User: How can a nanobody grip a helical surface where oily side chains lie among amides and charged groups? The target is a bacterial DUF5333 domain-containing protein.

Target: MTKLFRSLTLIAVLGATPALALEPLNQEAHINESLVAGKVGDTIRKTCPSISAKMFVVLQKLNELEGYARGKGYAEADVKAFLKDPAEKARIKALAQDYLTKAGAVAGDPESYCKVGRDEIAKGTLAGSLLRSWK

Starting nanobody: EVQLVESGGGVVQPGGSLRLSCAASGFKFPPDIMYWYRQAAGIERELIASILRFGTEFYVDSVKGRFTISRDNSENTMYLQMNSLRAEDTGLYYCAANQKVGGQDLTYWGQGTLVTVSS

In silico complex, binder last:
């Protein structure tokens, strides 16, 4: 039985390794968490009559998020395509529904969404920052 | 000084189309956000569409699929293509722009252009 001497082979990374394998947009944590928070807020404002969206804040947050994606190196066309992609929108919607259910929202009970919305506002979450309650 | 000048309003039958323009001057184009608002008689102005600095478009549900916002940066002009017009689209249409200057958000308004949808 022959044992080869263990040789530490330094693989010469040919100088050019790429810092830049951007993860797919649907795996970028900040972008996806922000889109989920936005969808949570949108669902609450559409379901709870006593809560509305702060539309200027929503648009500014979207502007900042797009600037963030551009600063990471995502192309403008790729970001636009991602935001419009029906499969990605459905995925974000499903994640937002899971969040709302865990937070106590019950389908067919608008007041349960109002309570979640008031809690989000009180906690100062990203979703809550997009919302205003009349109660 | 900053000016936003809307044009393209007019009278049109239901189902018709109009294209509104908003010519901007007096600030660096594009601004951080541009908007189209409309105001029906006796009602507060309502946001109907926005275009963000990097070109992302927003629409309220009542116009989604019928209206298209766009921008030509070389002409310092924003547009609103309005198709399948309905009586409830009648109103005074304003463009607005938001620009952050020295950490403050400043909003500029045009004077409006009238759209009348009637048979």
């Amino acid at each position: 039985m022959t044992k080869l001497f263990r040789s530490l082979t330094l693989i010469a990374v040919l100088g050019a390794t790429p810092a830049l394998a951007l993860e797919p947009l649907n795996q970028e944590a900040h972008i996806n968490e922000s889109l989920v928070a936005g969808k949570v807020g949108d669902t609450i404002r559409k379901t709870c009559p006593s809560i509305s969206a702060k539309m200027f804040v929503v648009l500014q947050k979207l502007n900042e998020l797009e600037g963030y994606a551009r600063g990471k190196g995502y192309a403008e066309a790729d970001v636009k395509a991602f935001l419009k992609d029906p499969a990605e929108k459905a995925r974000i919607k499903a994640l937002a529904q899971d969040y709302l259910t865990k937070a106590g929202a019950v389908a067919g009970d608008p007041e349960s969404y109002c309570k979640v919305g008031r809690d989000e506002i009180a906690k100062g979450t990203l979703a809550g920052s997009l919302l205003r309650s009349w109660k | 000084e900053v000016q936003l000048v809307e044009s393209g309003g007019g009278v049109v039958q239901p189902g018709g189309s109009l294209r509104l323009s908003c010519a901007a001057s007096g600030f660096k184009f594009p601004p951080d956000i541009m908007y189209w608002y409309r105001q029906a008689a006796g009602i507060e102005r309502e946001l109907i569409a926005s275009i963000l600095r990097f070109g992302t478009e927003f629409y309220v549900d009542s116009v989604k699929g019928r209206f298209t916002i766009s921008r030509d940066n070389s002409e310092n002009t924003m547009y609103l293509q309005m198709n399948s017009l309905r009586a409830e689209d009648t109103g005074l249409y304003y463009c607005a722009a938001n620009q952050k200057v020295g950490g403050q958000d400043l909003t500029y308004w045009g004077q409006g252009t009238l759209v009348t949808v009637s048979s």

Model: It has to cover the oily patches while leaving polar groups with partners or access to water. All structures and binding outcomes here are computed, not measured. Numbering is sequential along each chain, without an antibody scheme, and "the template" means the best design so far.

User: Binder Tyr35 rests on target Leu59, and binder Thr56 hydrogen-bonds to target Glu66. Is the variant with p.Tyr35Ala and p.Thr56Val a stronger or weaker binder than the template?

Model: Weaker, by prediction, with no reliable binding geometry. Losing either the ring or the threonine hydroxyl could be responsible.

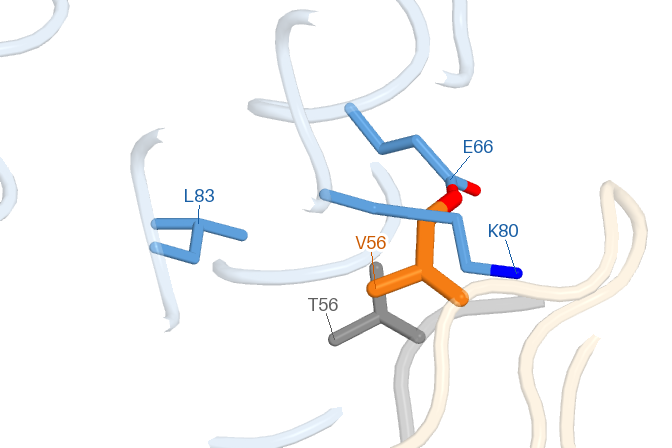
The p.Thr56Val change near target Glu66, Lys80 and Leu83, with the old side chain gray, the new orange and target residues blue. Only one of the repeated predictions is pictured each time, with dashes for its possible hydrogen bonds; the text follows the consensus of the predictions, so the two can differ.

User: Binder Phe54, in CDR2, lies against target Glu66, Gly67 and Arg70. Verdict on p.Phe54Asn?

Model: Highly detrimental in the predictions, which leave the binder's placement uncertain. A small amide probably cannot replace the ring's nonpolar cover over this stretch of helix.

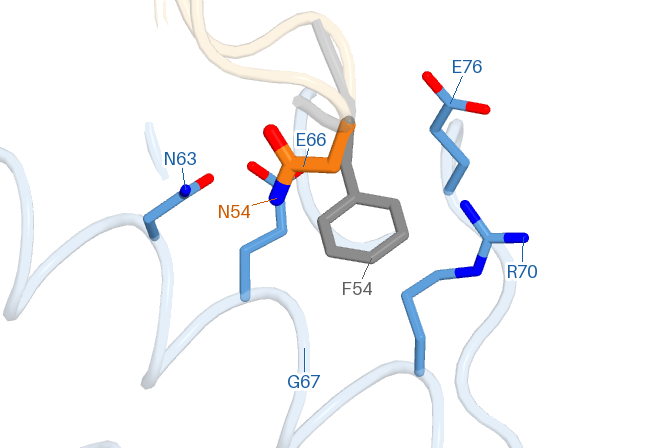
The p.Phe54Asn variant laid onto the earlier pose, near target Glu66, Gly67 and Arg70.

User: Binder Thr107, in CDR3, has no consistent target contact. Is p.Thr107Val predicted to be an improvement?

Model: No, roughly equal, so it is not kept. Valine grazes target Phe56, while binder Leu52 loses contact with target Leu59.

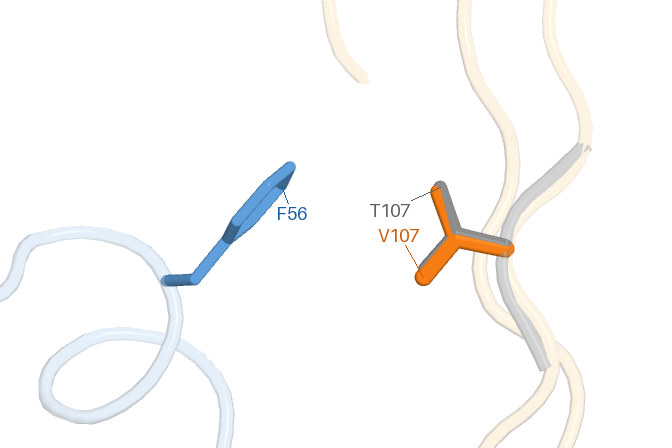
The p.Thr107Val change near target Phe56, with the old binder laid onto the new pose.

User: Tell me what p.Thr56Ile, removing the hydroxyl that bonds to target Glu66, does to affinity.

Model: It leaves predicted affinity about unchanged, and the template stays. Isoleucine leans on target Glu66 and Leu83, perhaps offsetting the lost bond. Nearby, binder Arg53 switches its backbone hydrogen bond from target Asn63 to Glu66.

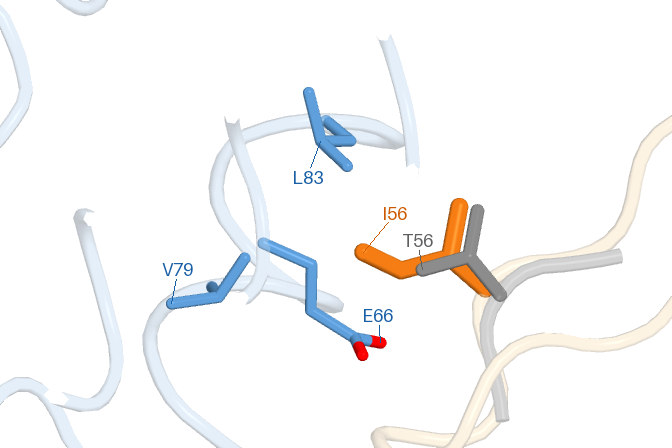
The p.Thr56Ile change near target Glu66, Val79 and Leu83.

User: Binder Phe54 covers the helix around target Gly67, and binder Asn98 touches target Phe56. Does binding get worse or better with p.Phe54Arg plus p.Asn98Ser?

Model: Much worse, the predictions suggest, and no dependable complex emerges. Adding charge at 54 or shortening 98 could each spoil packing.

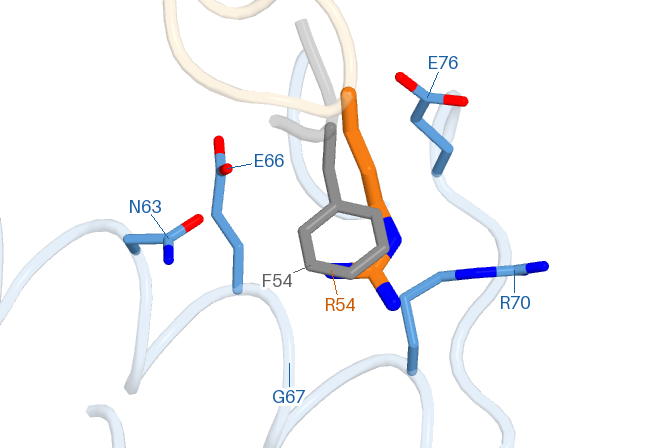
The p.Phe54Arg change near target Glu66, Gly67 and Arg70.

User: Binder Phe58, in CDR2, sits against target Met55 and Leu59. Is the p.Phe58Ser variant stronger or weaker?

Model: Far weaker as modelled, without a settled position on the target. Serine is probably too small and polar to cover these two hydrophobic side chains.

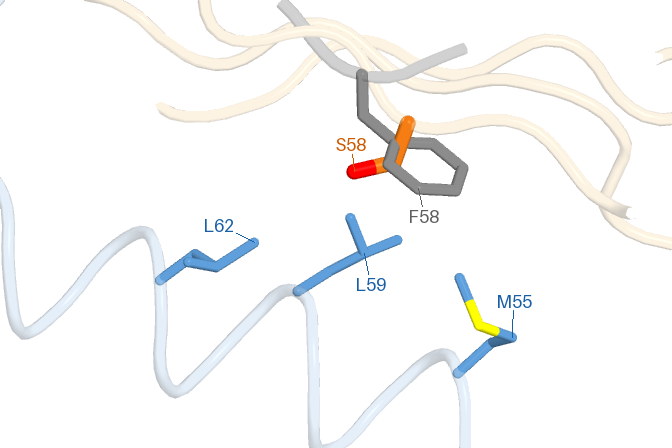
The p.Phe58Ser change near target Met55, Leu59 and Leu62.

User: Binder Ser50 also touches target Leu59. Verdict on p.Ser50Met?

Model: Predicted to be severely detrimental, with no trustworthy contacts to read. Methionine suits leucine chemically, so the likely trouble is a lack of room.

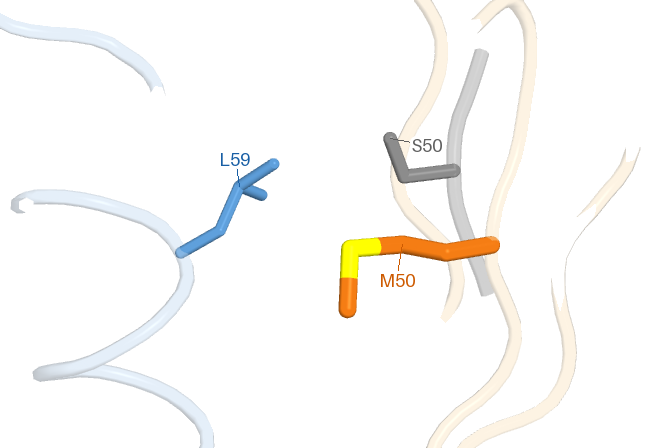
The p.Ser50Met change near target Leu59.

User: In the binder's CDR1, Ile33 contacts target Leu59 and Gln60, and Tyr35 shares that leucine. Is p.Ile33Gln with p.Tyr35Asp a predicted improvement?

Model: No, a step backward, and the docking is uncertain. Polar groups may be costly to bury against leucine, though neither change can be singled out.

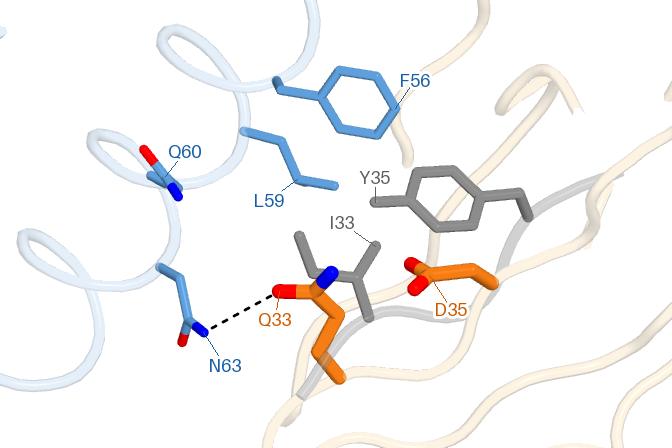
The p.Ile33Gln and p.Tyr35Asp changes near target Phe56, Leu59, Gln60 and Asn63.

User: Tell me what p.Phe58Gly, taking the ring off target Met55 and Leu59, does to affinity.

Model: It sharply lowers predicted affinity and gives no clear binding arrangement. As with serine, the hydrophobic patch presumably loses its cover, and glycine may also loosen the backbone.

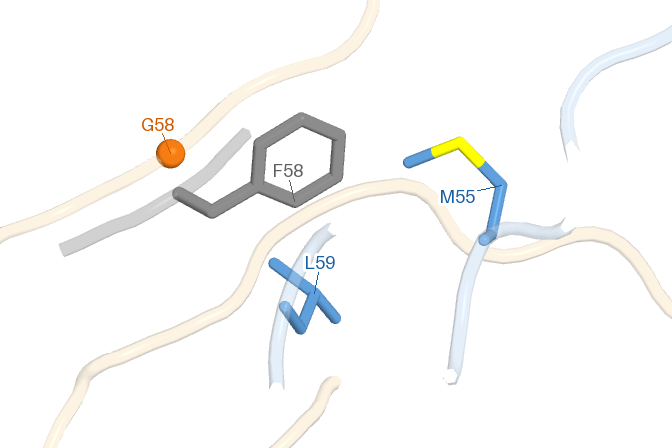
The p.Phe58Gly change near target Met55 and Leu59.

User: Binder Phe54 still meets target Glu66, Gly67 and Arg70, while binder Thr107 lacks a steady partner. Is binding worse or better with p.Phe54Leu plus p.Thr107Val?

Model: Far better, by prediction, and this variant becomes the template. Leu54 fits against target Glu66, Arg70 and Glu76, with a backbone hydrogen bond to Lys80, while Val107 rests on target Phe56. Since the valine alone is neutral, leucine probably supplies most of the gain, although the two may cooperate. Its branched shape may suit the carbon stems of those charged residues better than a flat ring.

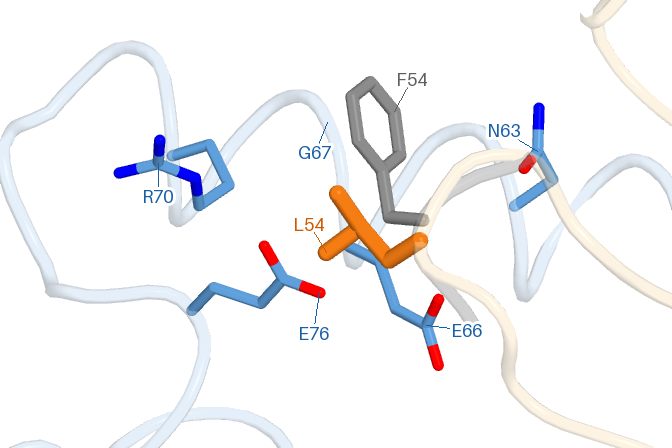
The p.Phe54Leu change near target Glu66, Arg70 and Glu76.

User: Binder Leu52 now contacts target Leu62 and Asn63, and binder Asn98 brushes target Phe56 and Gln60. Is the variant with p.Leu52Asn and p.Asn98Tyr stronger or weaker?

Model: Much weaker as computed, with its placement unresolved. Lost hydrophobic contact at 52, crowding at 98, or both could explain it.

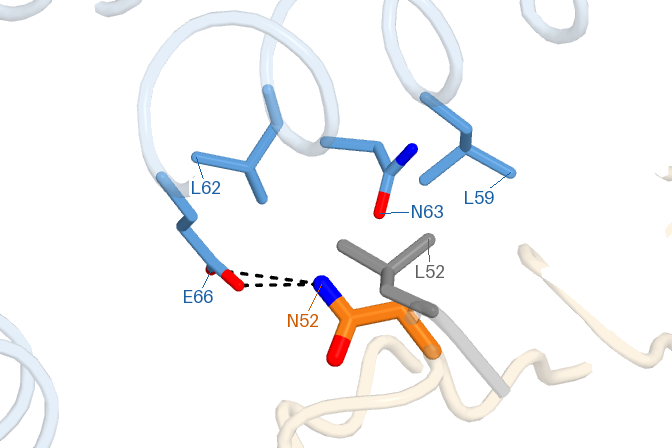
The p.Leu52Asn change near target Leu59, Leu62, Asn63 and Glu66.

User: Binder Leu54 lies among target Glu66, Arg70 and Glu76. Verdict on p.Leu54Tyr?

Model: Detrimental, the predictions say. Tyrosine keeps those neighbors and reaches target Gly67, but the backbone bond to Lys80 disappears. Again, a ring seems to fit less well than leucine.

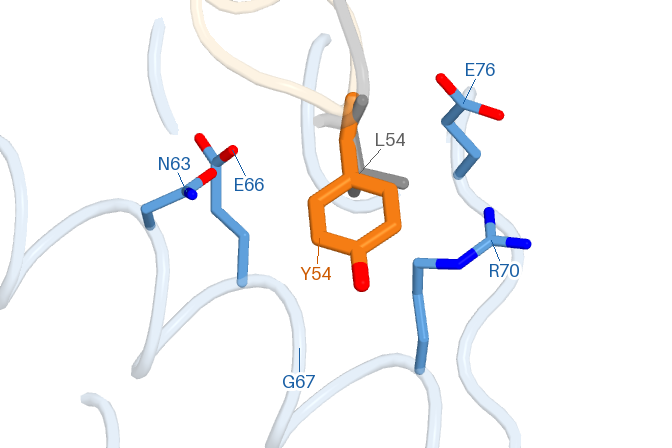
The p.Leu54Tyr change near target Glu66, Gly67, Arg70 and Glu76.

User: Binder Tyr35 spans target Phe56 and Leu59, and binder Arg53 makes a backbone hydrogen bond to target Asn63. Is p.Tyr35His with p.Arg53His predicted to improve on the template?

Model: No, a large step backward. His53 retains the backbone bond, but His35 reaches only target Phe56. Binder Ile33 also loses target Asn63, and binder Leu54 its bond to target Lys80. Thinner packing may contribute, but the two changes cannot be separated.

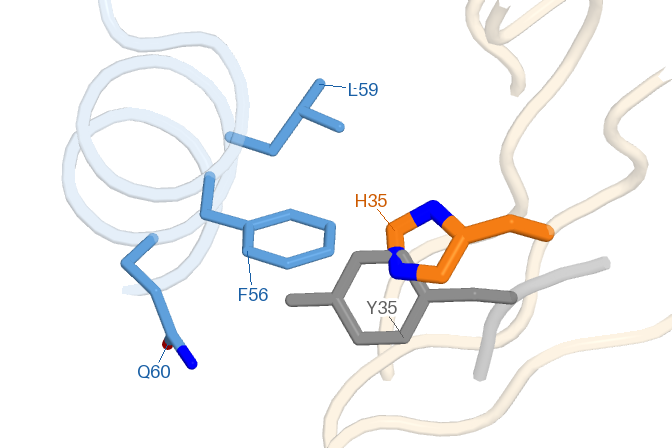
The p.Tyr35His change near target Phe56, Leu59 and Gln60.

User: Binder Asp105, in CDR3, hydrogen-bonds to target Gln60 but sits near the similarly negative Glu64. Tell me what p.Asp105Asn does to affinity.

Model: It leaves modelled affinity about unchanged, so aspartate stays. Asparagine only skims target Gln60, and relief from repulsion may cancel the loss of the bond.

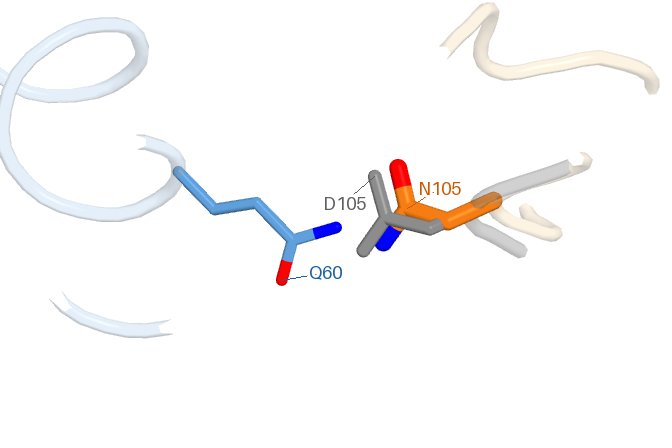
The p.Asp105Asn change near target Gln60.

User: Binder Thr56 still bonds to target Glu66. Does binding get worse or better with p.Thr56Leu?

Model: Worse is the prediction. Leucine makes only glancing contact with target Glu66 and Leu83, and binder Arg53 loses its backbone bond to target Asn63. Unlike isoleucine in the earlier template, it apparently packs too loosely to repay the missing hydroxyl.

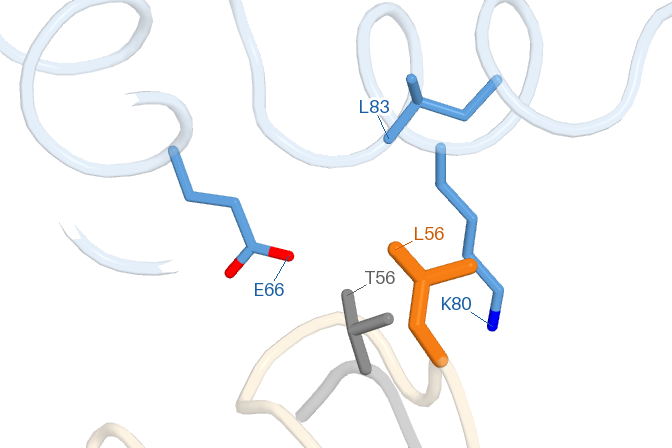
The p.Thr56Leu change near target Glu66, Lys80 and Leu83.

User: With binder Phe58 covering target Met55 and Leu59, is the p.Phe58Trp variant stronger or weaker?

Model: Stronger as modelled, and it becomes the template. Tryptophan meets the same pair, probably covering it more fully, which fits the losses with serine and glycine.

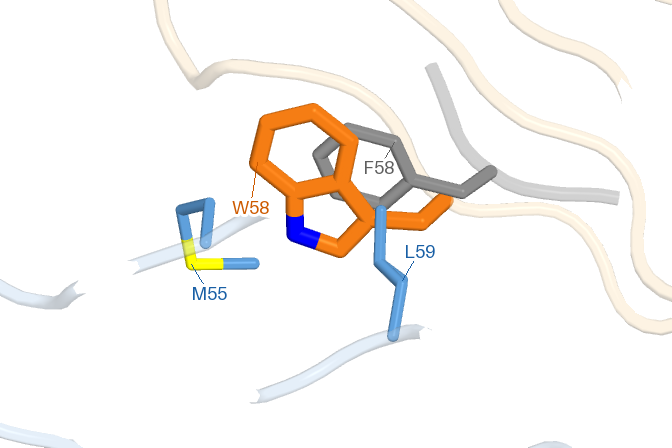
The p.Phe58Trp change near target Met55 and Leu59.

User: Binder Pro31, in CDR1, makes no lasting target contact. Verdict on p.Pro31Asn?

Model: Beneficial by prediction, so it is carried forward. Asn31 has no steady partner either, so direct contact cannot explain the gain. Replacing a rigid proline may let the loop resettle: binder Asp32 and Tyr35 gain hydrogen bonds to target Asn63 and Gln60, respectively. Some contacts go, including those of binder Tyr35 with target Leu59 and binder Leu54 with target Lys80.

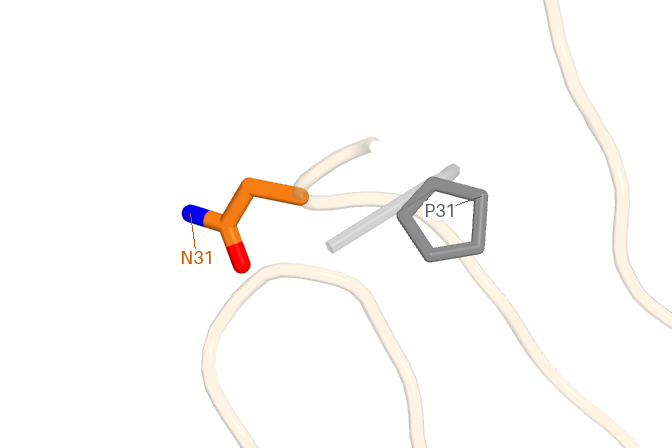
The p.Pro31Asn change, with the old binder laid onto the new pose and no target residue close enough to draw.

User: Which design is best overall?

Model: The one combining p.Pro31Asn, p.Phe54Leu, p.Phe58Trp and p.Thr107Val. It is predicted to bind far better than the start, with a confidently modelled interface.

Final nanobody: EVQLVESGGGVVQPGGSLRLSCAASGFKFPNDIMYWYRQAAGIERELIASILRLGTEWYVDSVKGRFTISRDNSENTMYLQMNSLRAEDTGLYYCAANQKVGGQDLVYWGQGTLVTVSS

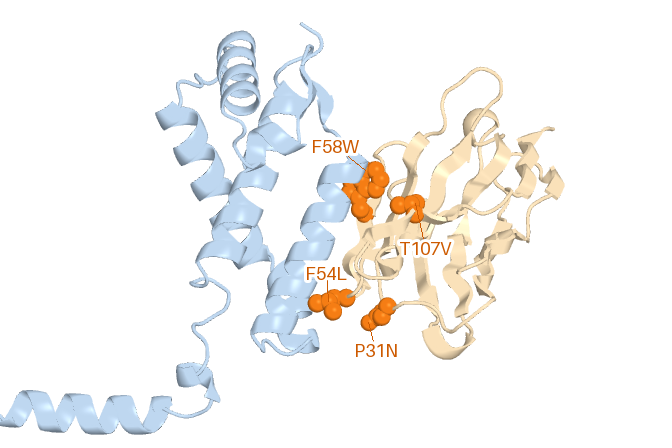
The whole final complex, with the target pale blue, the binder pale orange and side chains that differ from the start as orange spheres.

User: What does this target want from a binder?

Model: The predictions favor two hydrophobic anchors in CDR2: a large aromatic at 58, preferably tryptophan, over target Met55 and Leu59, and leucine at 54 against target Glu66, Arg70, Glu76 and Val79. Binder Ile33, Tyr35, Leu52 and Val107 extend the cover over target Phe56, Leu59 and Leu62, though their individual worth is less certain.

Around these, the favored design hydrogen-bonds through binder Asp32 and Arg53 to target Asn63, binder Tyr35 and Asn98 to target Gln60, and binder Thr56 to target Glu66. Asparagine at binder position 31 seems to help indirectly.

On the binder, the predictions discourage tiny residues at 58, asparagine or a ring at 54, methionine's bulk at 50 and leucine at 56. Added hydrophobicity appears to pay only where its shape fits.